Q: What is the target, and where is the site?

A: It is a bacterial ferritin/DPS domain-containing protein, possibly just one domain of it. The site is a helical surface with acidic, basic and aromatic side chains, and the binder is a nanobody. Every structure and outcome here is a computed prediction, with no binding measurements behind it.

Q: These are the sequences, numbered sequentially along each chain rather than by an antibody scheme.

Target: MENDGNFSDISKHQCLRDDNRESISPEQMLAELRADNRELTRCLRLTHVACEKHNDVATASSIENWIDETERRTWFLSETVRDL

Starting nanobody: QVQLQESGGGLVQAGGSLRLSCAVSGIISNLYAMYWYRQAPGKQRELVAIITSYGSTNYADSAKGRFTISRDNTKNTVYLQMDNLKPEDTAVYYCNADLGYSEYWGQGTQVTVSS

This is the structural model for those sequences.
């Protein structure tokens, strides 16, 4: 589910961090990606509240799918770090 | 404030079944991801299962085919049905609610599987 919608822009401006990766181990890099993904989930939940307040059912449904995707990615990243 | 309380643990023979419950209070109106973790003596805590905010599930390889996570939103309760239990499933089982900005943990329930 990839698109250029407002939610992607919100995520890039508010929920992503700028990070120096030159000295980061693979384990640290995966932990930071997990944290970024959890922050994206948080931002999507805030946007979902706004969509429900305005009765925008179609957008709310799309955000629900995106929340589930980010939660599954957090699971995957957690398992990958454990296996290192 | 958010509180999680696990129940349903106990002693069971290998091959048996248990259903763990995690009762959640204090979360208002939002759905959230729920996890089960376990920690055996002398080992690191490991992920067992997830149910996402909107119902997707995943399992650790050690649990697939034997464990089922589910949620009853009307009771604010998450379950872990554990079938065909093995001695290696012996651990303290914890539920965890992940709201993104905050995580909440229960105190754990002991599961002991005898051979």
């Amino acid at each position: 589910m990839e698109n250029d919608g407002n939610f992607s822009d919100i995520s890039k401006h508010q929920c992503l961090r700028d990070d120096n990766r030159e000295s980061i181990s693979p384990e640290q890099m995966l932990a930071e990606l997990r944290a970024d993904n959890r922050e994206l989930t948080r931002c999507l939940r805030l946007t979902h509240v706004a969509c429900e307040k305005h009765n925008d059912v179609a957008t709310a449904s799309s955000i629900e799918n995106w929340i589930d995707e980010t939660e599954r990615r957090t699971w995957f990243l957690s398992e990958t770090v454990r296996d290192l | 404030q958010v509180q999680l309380q696990e129940s349903g643990g106990g002693l069971v023979q290998a091959g048996g079944s248990l259903r763990l419950s995690c009762a959640v209070s204090g979360i208002i109106s939002n759905l959230y991801a729920m996890y089960w973790y376990r920690q055996a003596p002398g080992k690191q805590r490991e992920l067992v299962a997830i149910i996402t905010s909107y119902g997707s599930t995943n399992y650790a390889d050690s649990a697939k085919g034997r464990f089922t996570i589910s949620r009853d939103n009307t009771k604010n309760t998450v379950y872990l049905q554990m079938d065909n239990l093995k001695p290696e499933d012996t651990a303290v089982y914890y539920c965890n609610a992940d709201l993104g900005y905050s995580e909440y943990w229960g105190q754990g329930t002991q599961v002991t599987v005898s051979s």

How do they meet?

A: The nanobody's CDR2 loop lies against target Glu64, Ile67, Asp68, Glu71 and Arg72, and reaches Arg45. Several binder side chains gather around target Trp75, while CDR3 forms salt bridges with target Arg38. Each variant is compared with the incumbent, the best design so far.

Q: Binder Ala33, in CDR1, rests against target Glu71. What does threonine in its place do?

A: The variant underperforms in silico. It has no reliable docked position, so its contacts are unknown. Threonine's branched side chain may need more room than is available beside Glu71.

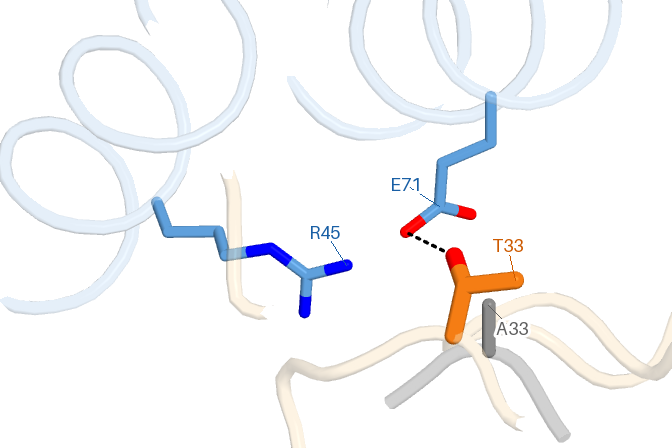
Threonine in place of Ala33 near target Arg45 and Glu71, with the old side chain gray, the new one orange and target residues blue. Here and below, any dashes link polar atoms that lie close in one sampled model; a bond that most other predictions lack is treated as absent in the text.

Q: Binder Tyr54, in CDR2, lies against target Glu64, Ile67 and Asp68, and its backbone hydrogen-bonds to Asp68. What about asparagine there?

A: The predicted effect is negative, and the placement of the nanobody becomes uncertain. A short amide probably cannot cover the stretch of helix that the ring does, including the nonpolar Ile67.

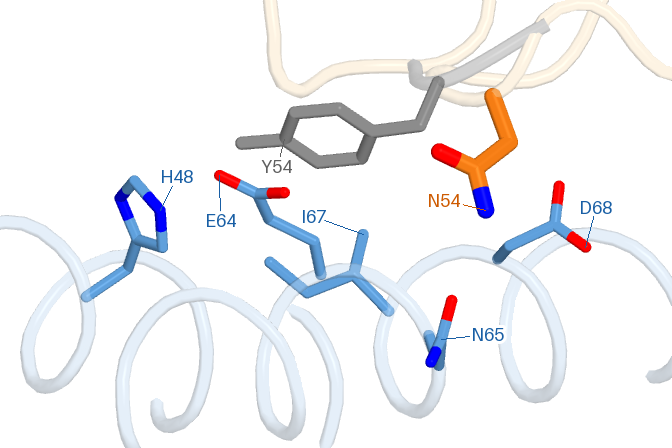
Asparagine in place of Tyr54, with target Glu64, Ile67 and Asp68.

Q: Suppose alanine replaces both Tyr54 and Ser56, with valine in place of Gly100. Ser56, in CDR2, hydrogen-bonds to target Asp68 and touches Arg72, while Gly100, in CDR3, only grazes Arg38.

A: This combination underperforms in silico and yields no dependable complex. Removing both the ring and the serine hydroxyl could weaken CDR2's hold, but the three mutations cannot be judged separately.

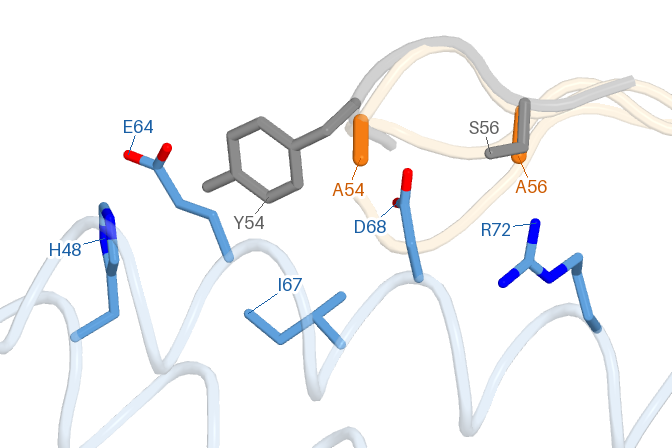
Alanine in place of Tyr54 and Ser56, overlaid on the earlier pose near target Glu64, Ile67, Asp68 and Arg72.

Q: And glycine alone in place of Tyr54, the residue covering target Glu64, Ile67 and Asp68?

A: Its predicted effect is negative, with the docking unresolved. Glycine could still make the backbone hydrogen bond, so the likely costs are lost side-chain packing and a floppier loop.

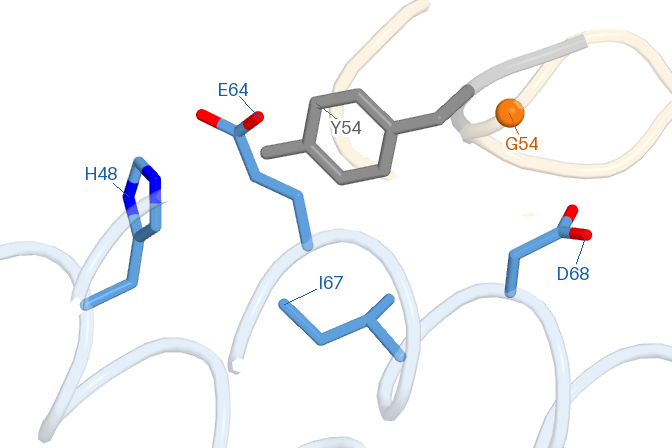
Glycine in place of Tyr54, beside target Glu64, Ile67 and Asp68.

Q: Binder Ser53, in CDR2, hydrogen-bonds to target Arg45 and Glu71, and its backbone also bonds to Glu71. How does asparagine fare in its place?

A: It underperforms in silico, and no trustworthy arrangement emerges. Asparagine can also donate and accept hydrogen bonds, but its amide may sit at the wrong distance or angle for these partners.

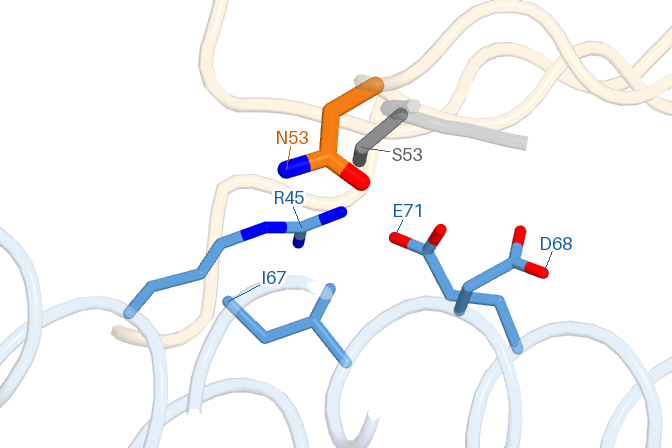
Asparagine in place of Ser53, near target Arg45 and Glu71.

Q: Binder Asn58, in CDR2, leans on target Trp75. What happens with alanine in its place?

A: The variant outperforms the starting design in silico and becomes the incumbent. Ala58 still touches Trp75. A methyl group plausibly suits the largely nonpolar indole better than an amide, which is costly to shield from water.

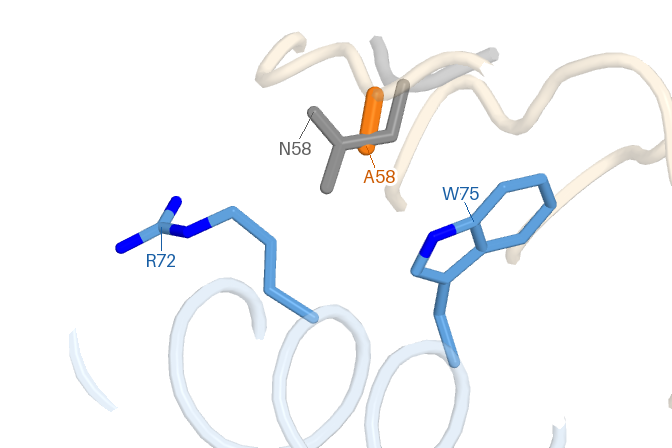
Alanine in place of Asn58, with target Arg72 and Trp75.

Q: In this incumbent, Ser56 touches target Arg72 and hydrogen-bonds to it. What about aspartate in place of Ser56?

A: The predicted effect is strongly negative, and the nanobody has no settled position. Although aspartate could pair with Arg72, target Asp68 is also close, and repulsion between the acids may dominate.

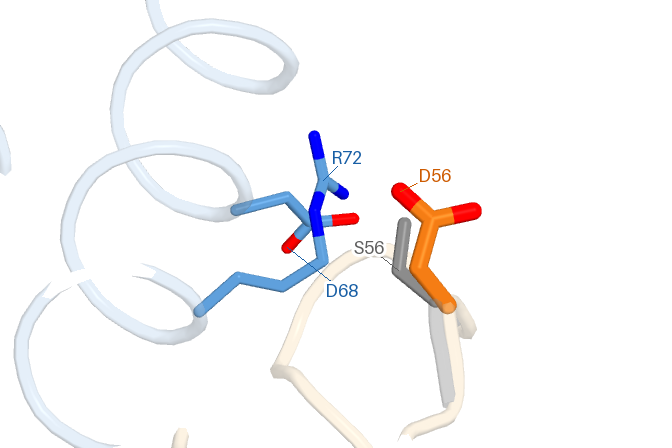
Aspartate in place of Ser56, overlaid on the earlier pose with target Asp68 and Arg72.

Q: What if arginine takes the place of Tyr54, which still lies along target Glu64, Ile67 and Asp68?

A: That variant underperforms by a wide margin in silico, without a credible docking. A positive charge looks complementary to those acids, but a flexible chain is probably a poor substitute for a broad ring. As with asparagine and glycine, the results suggest that shape matters here.

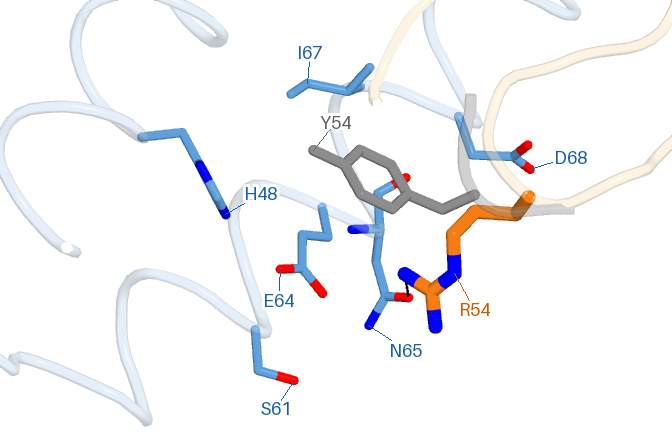
Arginine in place of Tyr54, near target Glu64, Ile67 and Asp68.

Q: Ser53 bonds to target Arg45 and Glu71, and its backbone now reaches Asp68 too. What does glutamate in its place do?

A: It has a large negative predicted effect and leaves the complex poorly defined. Any attraction to Arg45 may be outweighed by putting a carboxylate next to Asp68 and Glu71.

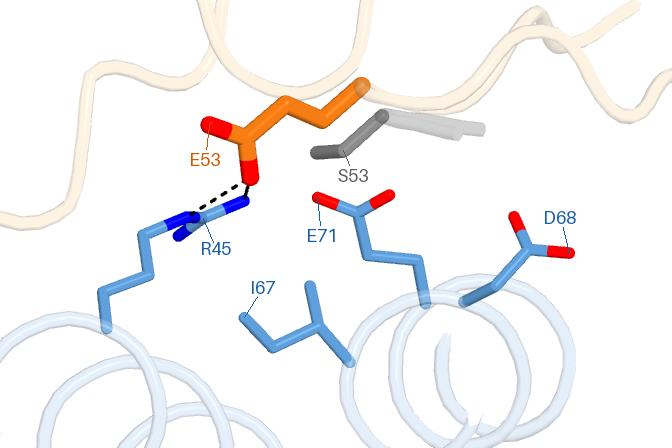
Glutamate in place of Ser53, among target Arg45, Asp68 and Glu71.

Q: And phenylalanine in place of Ala33, against target Glu71?

A: In silico it underperforms badly, and no convincing fit is found. Together with the threonine result, this suggests that position 33 has little space to spare.

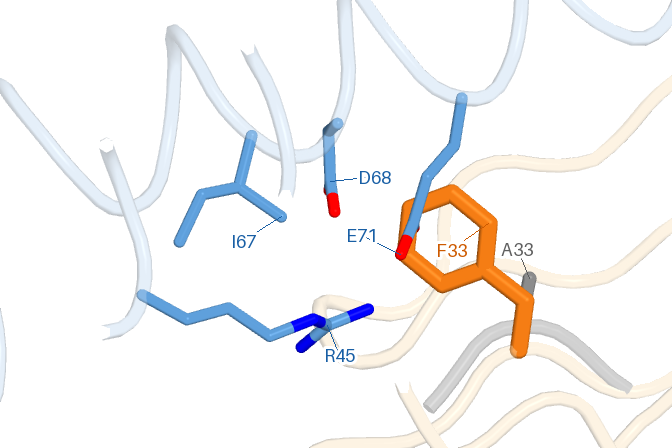
Phenylalanine in place of Ala33, overlaid on the earlier pose near target Arg45 and Glu71.

Q: Binder Thr52, in CDR2, hydrogen-bonds to target Asp68 and sits against both Asp68 and Glu71. How does tyrosine do in its place?

A: The predicted effect is heavily negative, with no reliable placement to inspect. Threonine's hydrogen bond is presumably lost, and tyrosine's hydroxyl, much farther from the backbone, may be hard to accommodate.

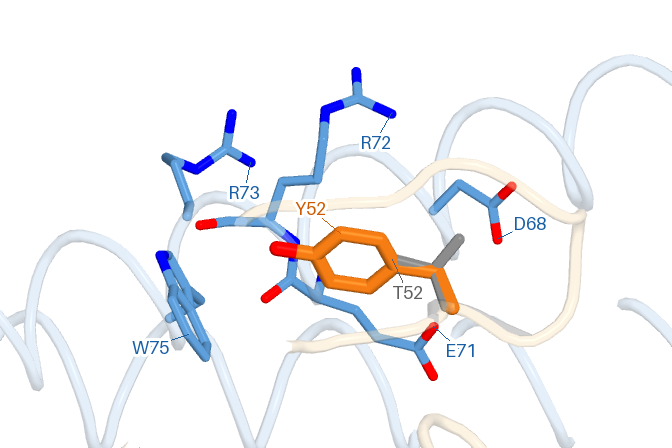
Tyrosine in place of Thr52, overlaid on the earlier pose with target Asp68, Glu71, Arg72 and Trp75.

Q: What about phenylalanine in place of that same Thr52, together with alanine in place of Gly100, whose backbone now bonds to target Arg38?

A: The pair outperforms the incumbent in silico, and both mutations are kept. Phe52 gives up the hydrogen bond but lies against Asp68, Glu71 and Arg72, while Ala100 retains the backbone bond to Arg38. Binder Ser56 and Thr57 gain backbone hydrogen bonds to target Asp68 and Arg72, respectively. Binder Ala33, Tyr35 and Leu47 lose their packing against target Glu71, Trp75 and Glu79, in that order.

The ring may nestle against the carbon stems of the charged side chains, where tyrosine's extra hydroxyl might not fit. Ala100 arrives with it, though, so neither mutation can take sole credit.

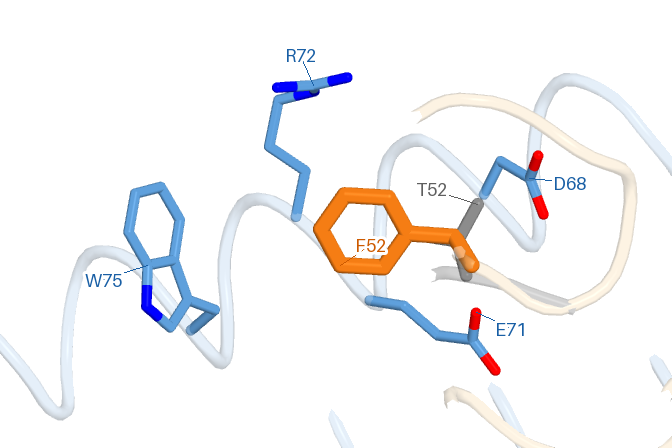
Phenylalanine in place of Thr52, with target Asp68, Glu71, Arg72 and Trp75.

Q: Consider aspartate in place of Leu31, glutamine in place of Ser53 and alanine in place of Tyr101. Leu31, in CDR1, bonds through its backbone to target Arg45. Ser53 bonds to Arg45, Asp68 and Glu71, and Tyr101, in CDR3, has no lasting target contact.

A: This variant underperforms in silico, so the incumbent stays. Asp31 touches Arg45 without the backbone bond. Gln53 keeps the bonds to Arg45 and Asp68 but none to Glu71, and Ala101 makes no stable contact. Binder Tyr54 gains packing on Asp68, while Asp98 loses its salt bridge to target Arg38 and Ala100 its backbone bond there. Those losses may matter, but no single mutation can be blamed.

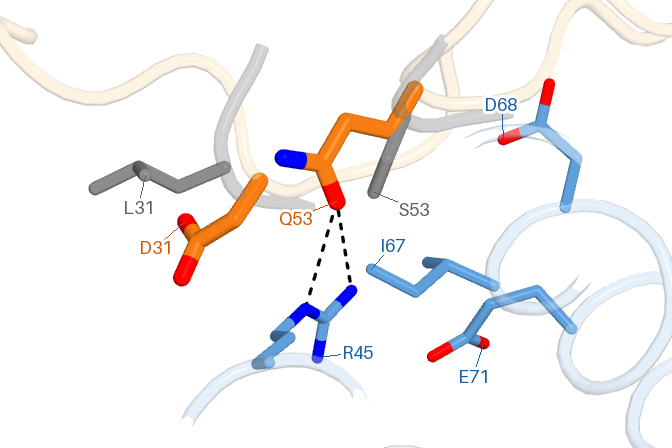
Glutamine in place of Ser53 and aspartate in place of Leu31, near target Arg45, Asp68 and Glu71.

Q: What of tyrosine in place of Thr57, leucine in place of Asp98 and glutamate in place of Leu99? Thr57's backbone bonds to target Arg72. In CDR3, Asp98 forms a salt bridge with Arg38, and Leu99's backbone bonds to it.

A: Together they have a large negative predicted effect, and the docking becomes unreliable. Leucine cannot keep the salt bridge, and the other mutations may disturb their loops, but the cause remains open.

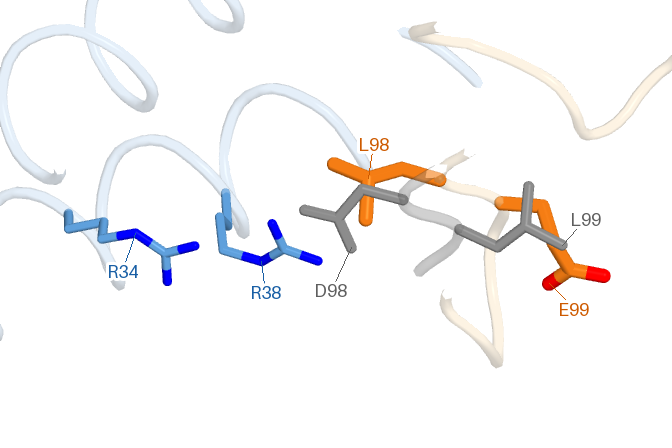
Leucine in place of Asp98 and glutamate in place of Leu99, overlaid on the earlier pose with target Arg34 and Arg38.

Q: Suppose glutamine in place of Ser53 and alanine in place of Tyr101 come with serine in place of Ala33. Ser53 has its bonds to target Arg45, Asp68 and Glu71, Tyr101 stays largely clear of the target, and Ala33 now just brushes Glu71.

A: The predicted effect is positive, and all three are carried forward. Ser33 likewise only brushes Glu71, and Ala101 has no consistent partner. Gln53 bonds to Arg45 and, through its backbone, to Asp68, where Tyr54 gains packing. Asp98 and Ala100 again lose their links to Arg38, and Asp98 now sits near the like-charged target Glu71.

These contacts do not readily explain the gain. Comparison with the Asp31 variant suggests that keeping Leu31, adding Ser33, or both make the difference, and that the Arg38 links are dispensable here.

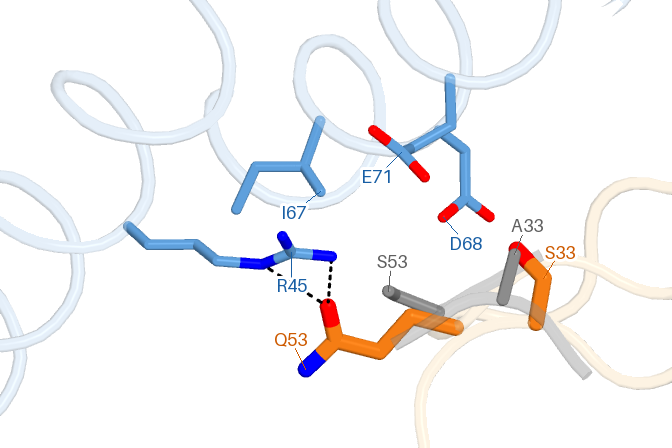
Glutamine in place of Ser53 and serine in place of Ala33, near target Arg45, Asp68 and Glu71.

Q: Binder Ala58 rests on target Trp75. What does valine in its place do?

A: It outperforms the incumbent in silico and is retained. Val58 touches Arg72 as well as Trp75. Its branched hydrocarbon probably fills more of the space between them, extending the nonpolar contact that alanine offers over asparagine.

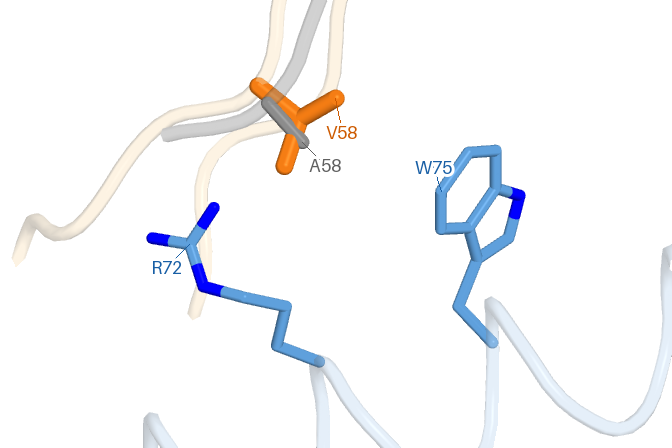
Valine in place of Ala58, with target Arg72 and Trp75.

Q: Which design is best overall?

A: The Val58 variant, which also carries Ser33, Phe52, Gln53, Ala100 and Ala101. It far outperforms the starting nanobody in silico, and its interface is predicted with confidence.

Final nanobody: QVQLQESGGGLVQAGGSLRLSCAVSGIISNLYSMYWYRQAPGKQRELVAIIFQYGSTVYADSAKGRFTISRDNTKNTVYLQMDNLKPEDTAVYYCNADLAASEYWGQGTQVTVSS

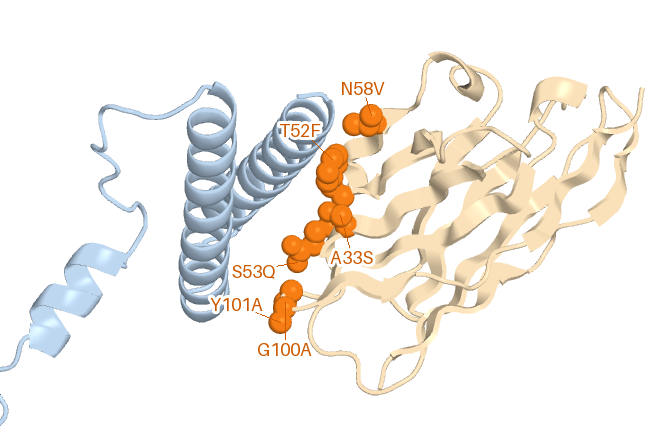
The whole final complex, with the target pale blue, the binder pale orange and side chains that differ from the start as orange spheres.

Q: What does this target want from a binder?

A: The predictions favor an interface carried by CDR2. Tyr54 covers target Glu64, Ile67 and Asp68, and Phe52, tested only alongside Ala100, lies across Asp68, Glu71 and Arg72. Backbone hydrogen bonds run from binder positions 53 to 56 to Asp68, and from Thr57 to Arg72. Neutral polar side chains complete the network, Gln53 with Arg45 and Ser56 with Asp68, while binder Tyr32 also rests on Arg45. Target Trp75 is best served by nonpolar neighbors: Val58, Ile50 and the framework's Leu47.

The predictions argue against acids at binder positions 53 and 56, asparagine at 53, tyrosine at 52, trading away the ring at 54, and branched or bulky residues at 33. On this highly charged surface, they favor close packing and well-placed hydrogen bonds over added charge.